The target is the anti-sigma factor antagonist from Actinomycetes: MSPLRITSQDAATGPVLSIFGDLDYTTAAQLRERLTTLTLHPGQRLVLDLTGLTFCDSSGITALIAARNHAAAFHADIALAAVPAHTLRVLRMVGLDQIFPLHPDSDAATRP

The starting nanobody, numbered sequentially along its chain, is: EVQLVESGGGVVQPGGSLRLSCAASGFTLGDYAMYWYRQAAGIERELIATIFLGGVTGYVDSVKGRFTISRDNSENTMYLQMNSLRAEDTGLYYCARIDVLDDPVWYWGQGTLVTVSS

Backbone model:
Amino acid sequence: MSPLRITSQDAATGPVLSIFGDLDYTTAAQLRERLTTLTLHPGQRLVLDLTGLTFCDSSGITALIAARNHAAAFHADIALAAVPAHTLRVLRMVGLDQIFPLHPDSDAATRP
Amino acid sequence: EVQLVESGGGVVQPGGSLRLSCAASGFTLGDYAMYWYRQAAGIERELIATIFLGGVTGYVDSVKGRFTISRDNSENTMYLQMNSLRAEDTGLYYCARIDVLDDPVWYWGQGTLVTVSS
Repeated sequence: MSPLRITSQDAATGPVLSIFGDLDYTTAAQLRERLTTLTLHPGQRLVLDLTGLTFCDSSGITALIAARNHAAAFHADIALAAVPAHTLRVLRMVGLDQIFPLHPDSDAATRP
Repeated sequence: EVQLVESGGGVVQPGGSLRLSCAASGFTLGDYAMYWYRQAAGIERELIATIFLGGVTGYVDSVKGRFTISRDNSENTMYLQMNSLRAEDTGLYYCARIDVLDDPVWYWGQGTLVTVSS
């Protein structure tokens, strides 16, 4: 199990959170806590860059949905970038790709 | 044995409302992510709403603001409140529990029919 590490940067569209390691039962709260410290304005897009994500279970998916709901509470959008293949398969299989815009990388996700 | 039974479907005019129920047995509904899907004739089932542990909900854009997913753990039942119904909402509505694994396991109900027509 890799420890979770979250870094952030600003893009033209809004904040980009880069997520590294395992997003699971033991680590999902760290993402939720990090979200409470973000400044997010109406019309912005929160991008979750998942390039570094090594594992994601149902608790991890729940945390991604919570991130979407957090952005929506500030009248902002969300997008996922670089979702690893296994996680992407699960999202598509259950239909959650209908509620997450998916992009191949953060460059694509941060275009207006 | 895991069982899901949908009810509450019917015929309604555009702009109307219905409340669907999904009664669960064989497991505690509040311990699992639960989903509502719909299926129009000739189309694959599509996700419309989900409710996860802790009450985290998600909706596809076509129903957001019109549909509300909820649950009552004391009745082991999930609900879908559907308002401002449109003709394109016509279809067979299923609740589901989907265990997310390498080979996901799907538990479905029999479905309840919603027809929106004048």

All structures and binding outcomes here are computed, not measured.

## Mutant 1: F52L and Y59F

Both mutations lie in the binder's CDR2, where F52 rests on target I61, T62 and I65, and Y59 grazes target R68 and I99. Against the running best, here the starting design, the mutant roughly ties on predicted affinity. L52 loses I61 and binder V60 leaves target Q98, while the F59 backbone hydrogen-bonds to R68. The losses and gain may cancel.

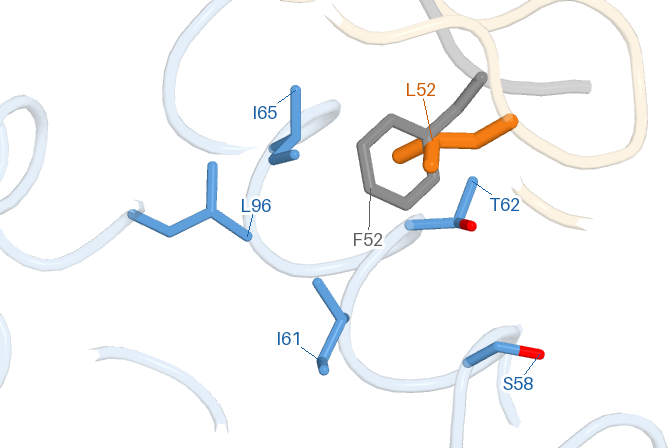
F52L is shown with the old side chain gray, the new one orange, and target S58, I61, T62, I65 and L96 blue. Throughout, dashed lines are the polar contacts of just the one model drawn; the text follows the consensus of the predictions, so the two can differ.

## Mutant 2: D102S and P104F

In CDR3, D102 brushes target H86 and R89, and P104 sits on target M93. The binder bearing D102S and P104F is predicted to perform like the running best. S102 has no lasting contact, while F104 spreads across target R89, V90 and M93. Covering more surface need not bring a benefit.

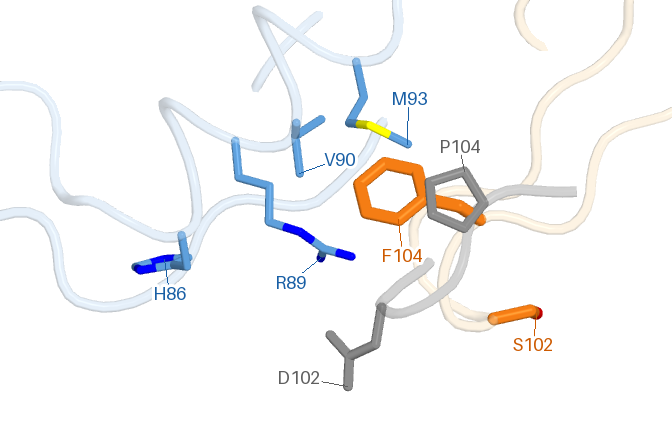
P104F and D102S are shown with target H86, R89, V90 and M93.

## Mutant 3: I98T and D102F

These CDR3 mutations replace I98, which lies against target V94, and the peripheral D102. The mutant is expected to bind worse. It cannot be placed reliably on the target, so its contacts are unknown. Threonine may cover V94 poorly, or phenylalanine may be unwelcome at the interface's edge.

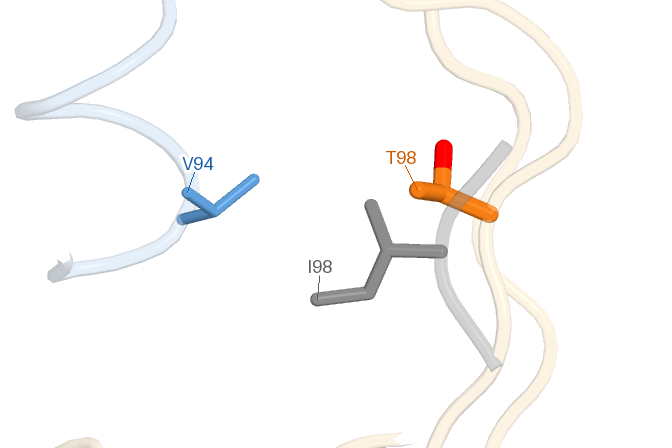
I98T is shown with target V94.

## Mutant 4: Y59F and W106M

Y59 lightly touches target R68 and I99, and W106 in CDR3 leans on target M93. Modelling suggests that these mutations leave recognition about unchanged. F59 again makes its backbone hydrogen bond to R68, and M106 still meets M93, so a flexible hydrophobic chain can apparently stand in for the ring.

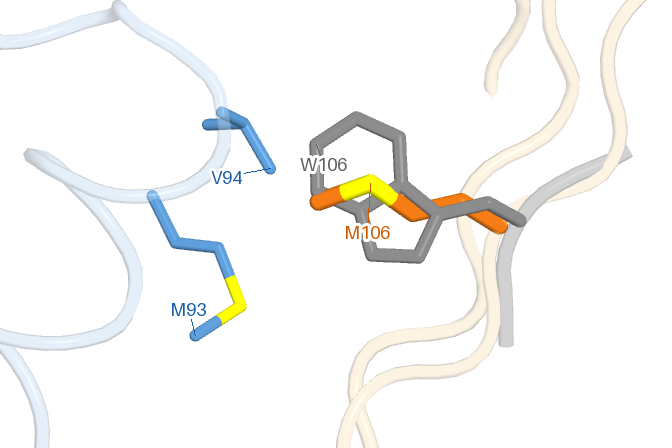
W106M is shown with target M93 and V94.

## Mutant 5: V56L and W106S

V56 in CDR2 nestles against target T62 and I65, while W106 covers target M93. After both mutations, the modelled interface is less stable. No dependable structure emerges. Serine may be too small and polar for M93, and leucine may crowd the target helix.

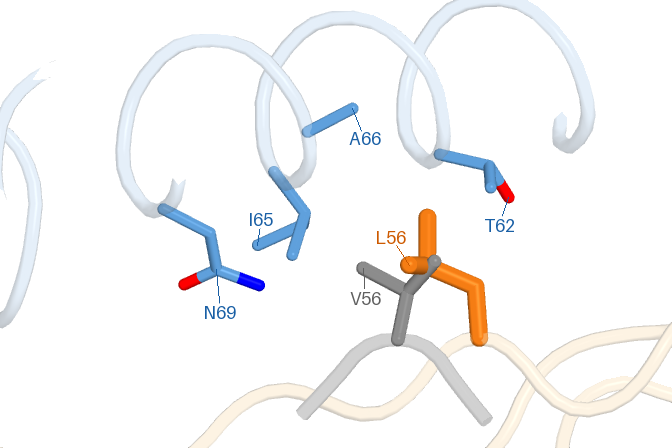
V56L is shown with target T62, I65, A66 and N69.

## Mutant 6: G58N and Y59F

In CDR2, G58 and Y59 both skim target I99, and Y59 also brushes target R68. Compared with the running best, the prediction is far worse. The binding geometry is uncertain. Since Y59F appears in two tolerated mutants, suspicion falls on G58N, which may demand space that glycine leaves free.

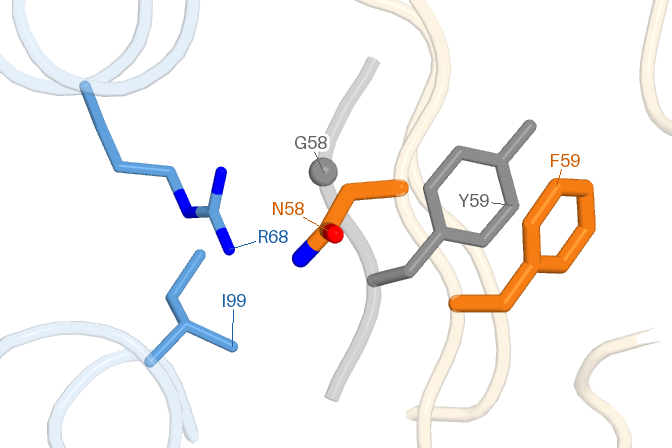
G58N and Y59F are shown with target R68 and I99.

## Mutant 7: P104F and W106F

Both original CDR3 residues contact target M93. Against the running best, this mutant is about level on computed affinity. F104 adds target R89 and V90, and both rings keep M93, suggesting that this patch accepts several hydrophobic shapes. The starting design remains the running best.

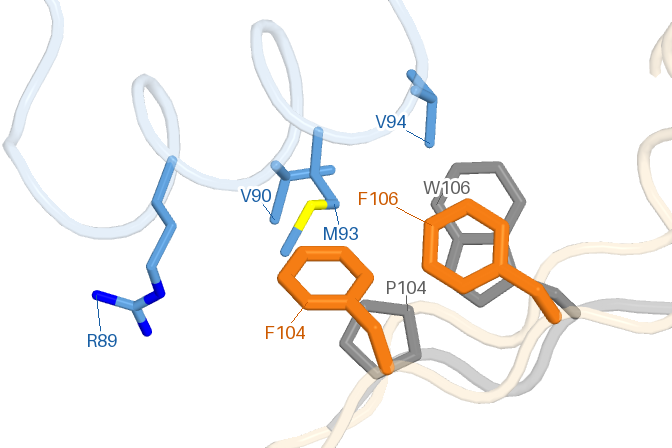
P104F and W106F are shown with target R89, V90, M93 and V94.

## Mutant 8: Y59Q and L101D

Y59 only grazes target R68 and I99, and L101 in CDR3 has no steady partner. The binder bearing Y59Q and L101D is predicted to outperform the running best by far, and both mutations carry forward.

The Q59 backbone hydrogen-bonds to R68, and D101 brushes target R89. Binder F52 gains target L96, while V60 loses target Q98. F59 makes the same bond without benefit, so that alone is an unlikely explanation. Replacing underused bulky residues with polar ones may help, as may an acid near R89.

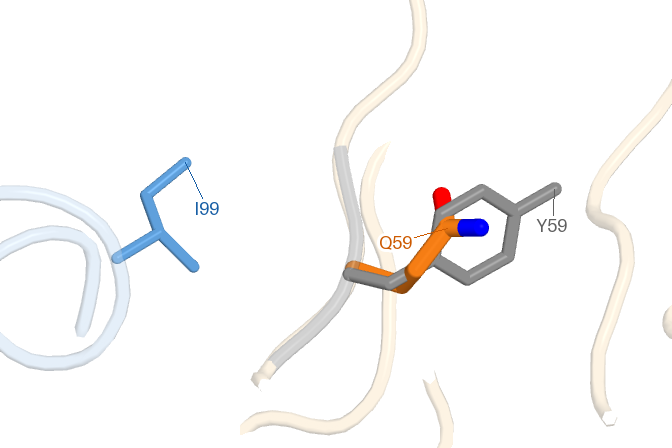
Y59Q is shown with target I99.

## Mutant 9: A33Y and V56W

A33 in CDR1 just reaches target S58, and V56 fits against target T62, I65 and A66. The mutant is expected to bind far worse. There is no trustworthy placement to inspect, but either large ring could plausibly hold the surfaces apart.

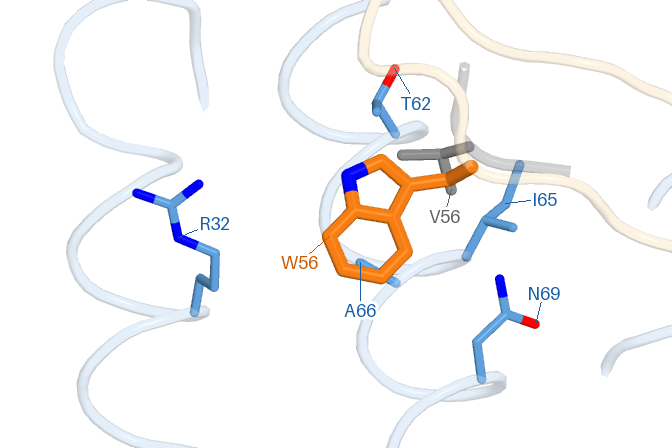
V56W, laid onto the earlier design's pose, is shown with target R32, T62, I65, A66 and N69.

## Mutant 10: L53F and P104Y

L53 in CDR2 skims target S58, S59 and T62, while P104 rests on target M93. Modelling suggests that the pair enhances recognition, making this the running best.

F53 settles onto the residues that leucine only skims. Y104 keeps M93 and hydrogen-bonds to target H86, something a phenylalanine side chain cannot do. Binder D101 now hydrogen-bonds to target S58, although it nears the like-charged target D57. Either mutation could supply the gain.

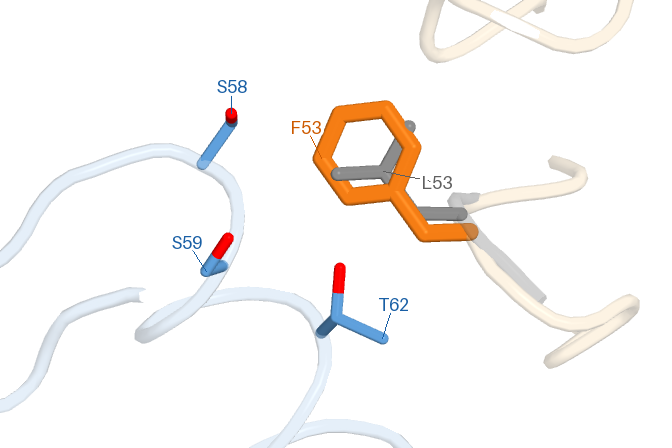
L53F is shown with target S58, S59 and T62.

## Mutant 11: F52V and V100T

F52 spans target I61, T62, I65 and L96, and V100 in CDR3 meets target V90. With these mutations, the interface is predicted to be less stable. V52 loses I61 and L96, while T100 keeps V90 but brings a hydroxyl to a nonpolar partner. Both plausibly weaken hydrophobic packing.

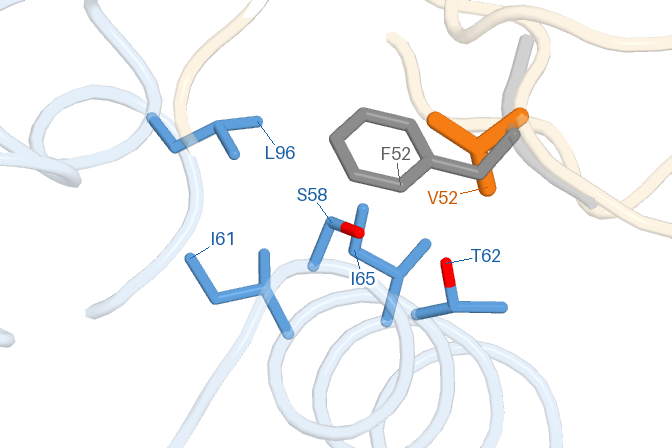
F52V is shown with target S58, I61, T62, I65 and L96.

## Mutant 12: G54F and G55D

Neither of these CDR2 glycines touches the target consistently. Set beside the running best, the mutant is computed to be better, and both mutations are kept. F54 lies against target R32, D55 finds no steady partner, and binder I98 leaves target V94. An aromatic ring pairs well with arginine, which may explain the gain, though D55 could contribute by shaping the loop.

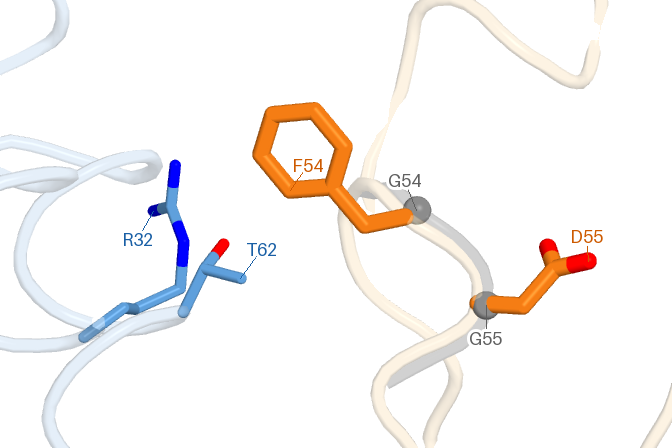
G54F and G55D are shown with target R32 and T62.

## Mutant 13: G58T and Q59M

G58 now brushes target I65 and R68, and the Q59 backbone bonds to R68. Against the running best, the mutant loses heavily on predicted affinity. T58 meets target I99, but the R68 bond disappears. Binder Y37 and W106 lose their packing against target V94, and F54 leaves target R32. Such scattered losses suggest a shifted binder, perhaps again because position 58 lacks room.

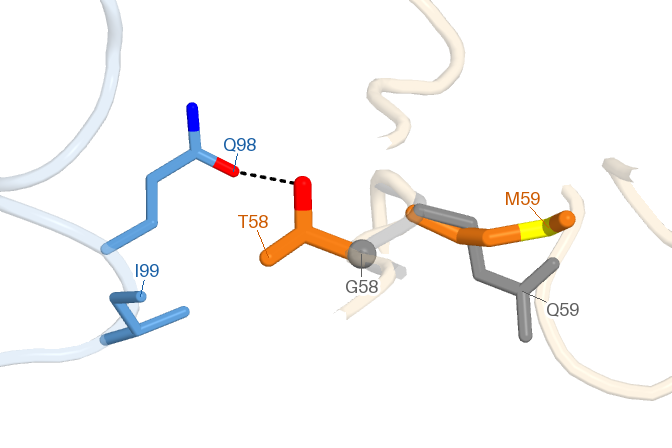
G58T and Q59M are shown with target Q98 and I99, the old binder laid onto the new pose.

## Mutant 14: Y35M and V56E

Y35 in CDR1 presses on target V94, and V56 on target T62, I65 and A66. The binder bearing Y35M and V56E is predicted to fall far short of the running best. Those contacts persist, and E56 even hydrogen-bonds to target N69, though binder Y104 loses its bond to target H86. The contacts hardly explain so large a drop; partly burying glutamate's charge may be costly.

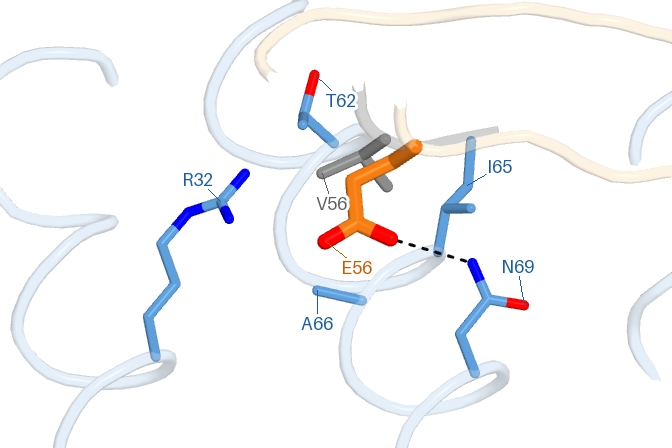
V56E is shown with target R32, T62, I65, A66 and N69.

## Mutant 15: V100F and W106F

V100 touches target V90, while W106 now covers target M93 and V94. The mutant is expected to bind worse. F100 adds target S58, I61 and V94, but binder F106 and Y37 no longer pack against V94. Since W106F is tolerated in mutant 7, the larger residue at 100 may be displacing its neighbours, although that comparison involves an earlier design.

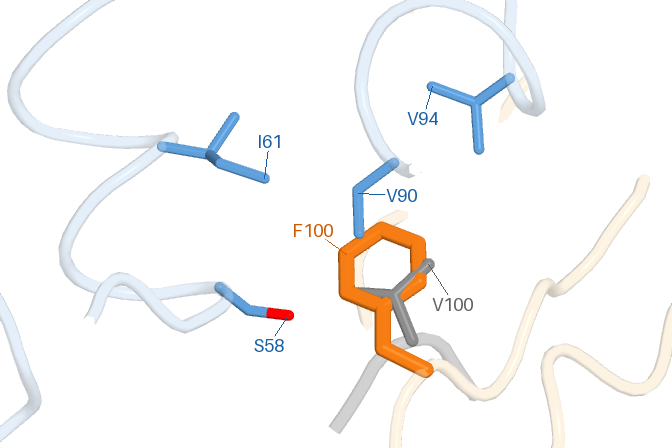
V100F is shown with target S58, I61, V90 and V94.

## Mutant 16: T57V and D101F

In CDR2, the T57 backbone hydrogen-bonds to target N69, while D101 bonds to the side chain and backbone of target S58. Modelling suggests that these mutations hinder recognition. V57 keeps its bond, and F101 touches target C56, D57, S58, I61, H86 and V90. This broad contact apparently fails to replace the lost hydrogen bonds, though T57V may also cost something.

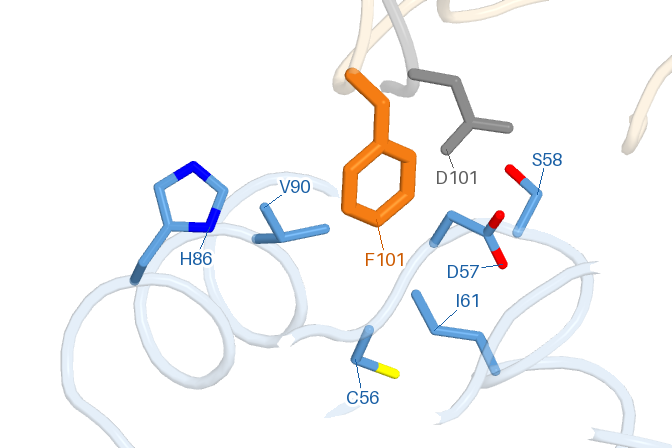
D101F is shown with target C56, D57, S58, I61, H86 and V90.

## Mutant 17: I98Y and D101S

I98 now rests on target M93, and D101 holds target S58. After both mutations, the computed interface is less stable. Y98 reaches target M93 and V94, binder Y104 trades M93 for target R89, and S101 has no lasting contact. Losing the S58 bonds is again a plausible cause, as is crowding around M93.

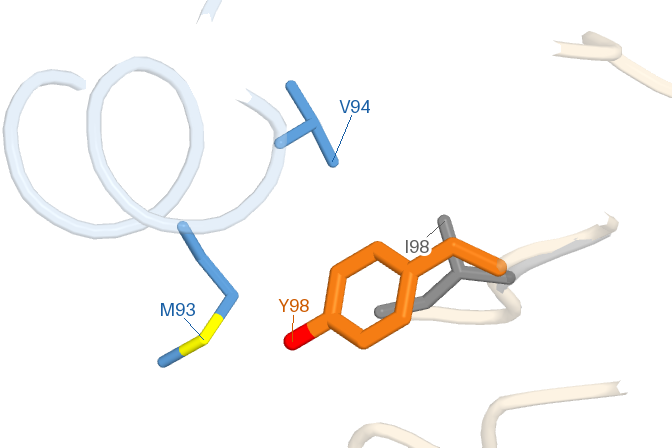
I98Y is shown with target M93 and V94.

## Mutant 18: F52I and V56F

F52 covers target S58, I61, T62, I65 and L96, beside V56 on target T62, I65 and A66. Relative to the running best, the prediction is far worse. I52 retains only T62 and I65, F56 sits on target A66 and N69, and binder F53 and Y35 lose contacts too. Shrinking one side chain while enlarging the other probably spoils the fit along this helix.

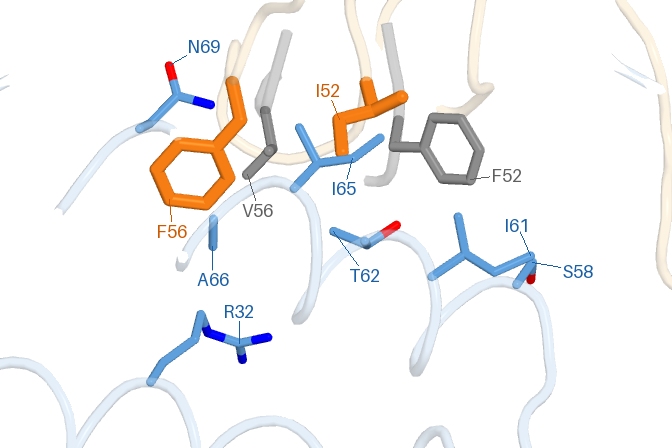
F52I and V56F are shown with target R32, S58, I61, T62, I65, A66 and N69.

## What the predictions favor

The overall best is mutant 12, predicted to bind far better than the start. It carries L53F, G54F, G55D, Y59Q, L101D and P104Y.

Its sequence is: EVQLVESGGGVVQPGGSLRLSCAASGFTLGDYAMYWYRQAAGIERELIATIFFFDVTGQVDSVKGRFTISRDNSENTMYLQMNSLRAEDTGLYYCARIDVDDDYVWYWGQGTLVTVSS

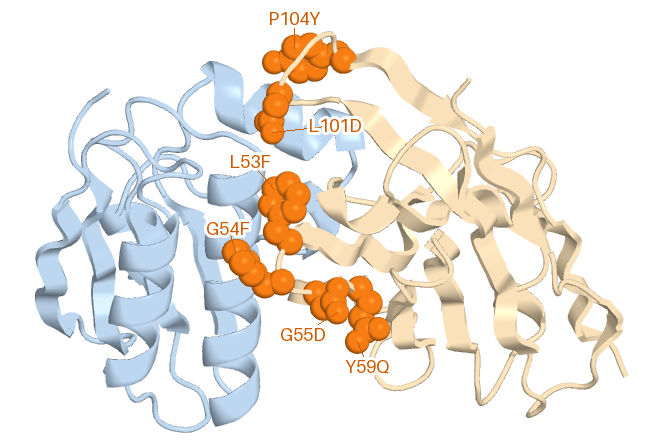
The final complex is shown with the target pale blue, the binder pale orange and side chains that differ from the start as orange spheres.

The predictions favor closely fitted hydrophobic side chains on two helical stretches of the target, although paired mutations make each position's preference an inference. Along target S58 to A66, they favor aromatic rings at binder positions 52 and 53 and a compact valine at 56, with a further ring at 54 reaching target R32. Target V90 to L96 is covered by binder Y35, Y37, L47, I98, V100, Y104 and W106; position 106 also accepts methionine or phenylalanine in the starting design.

Polar contacts surround this packing. Binder D101 hydrogen-bonds to target S58, Y104 to target H86, and Y37 to the backbone of target V94. The binder's backbone at 57 and 59 engages target N69 and R68, and binder D61 forms a salt bridge with R68.

In the binder, the predictions argue against replacing G58, putting bulk or charge at 56, reducing F52 to valine or isoleucine, making 98 or 100 polar or aromatic, and giving up the hydrogen bonds of D101 for a broader contact.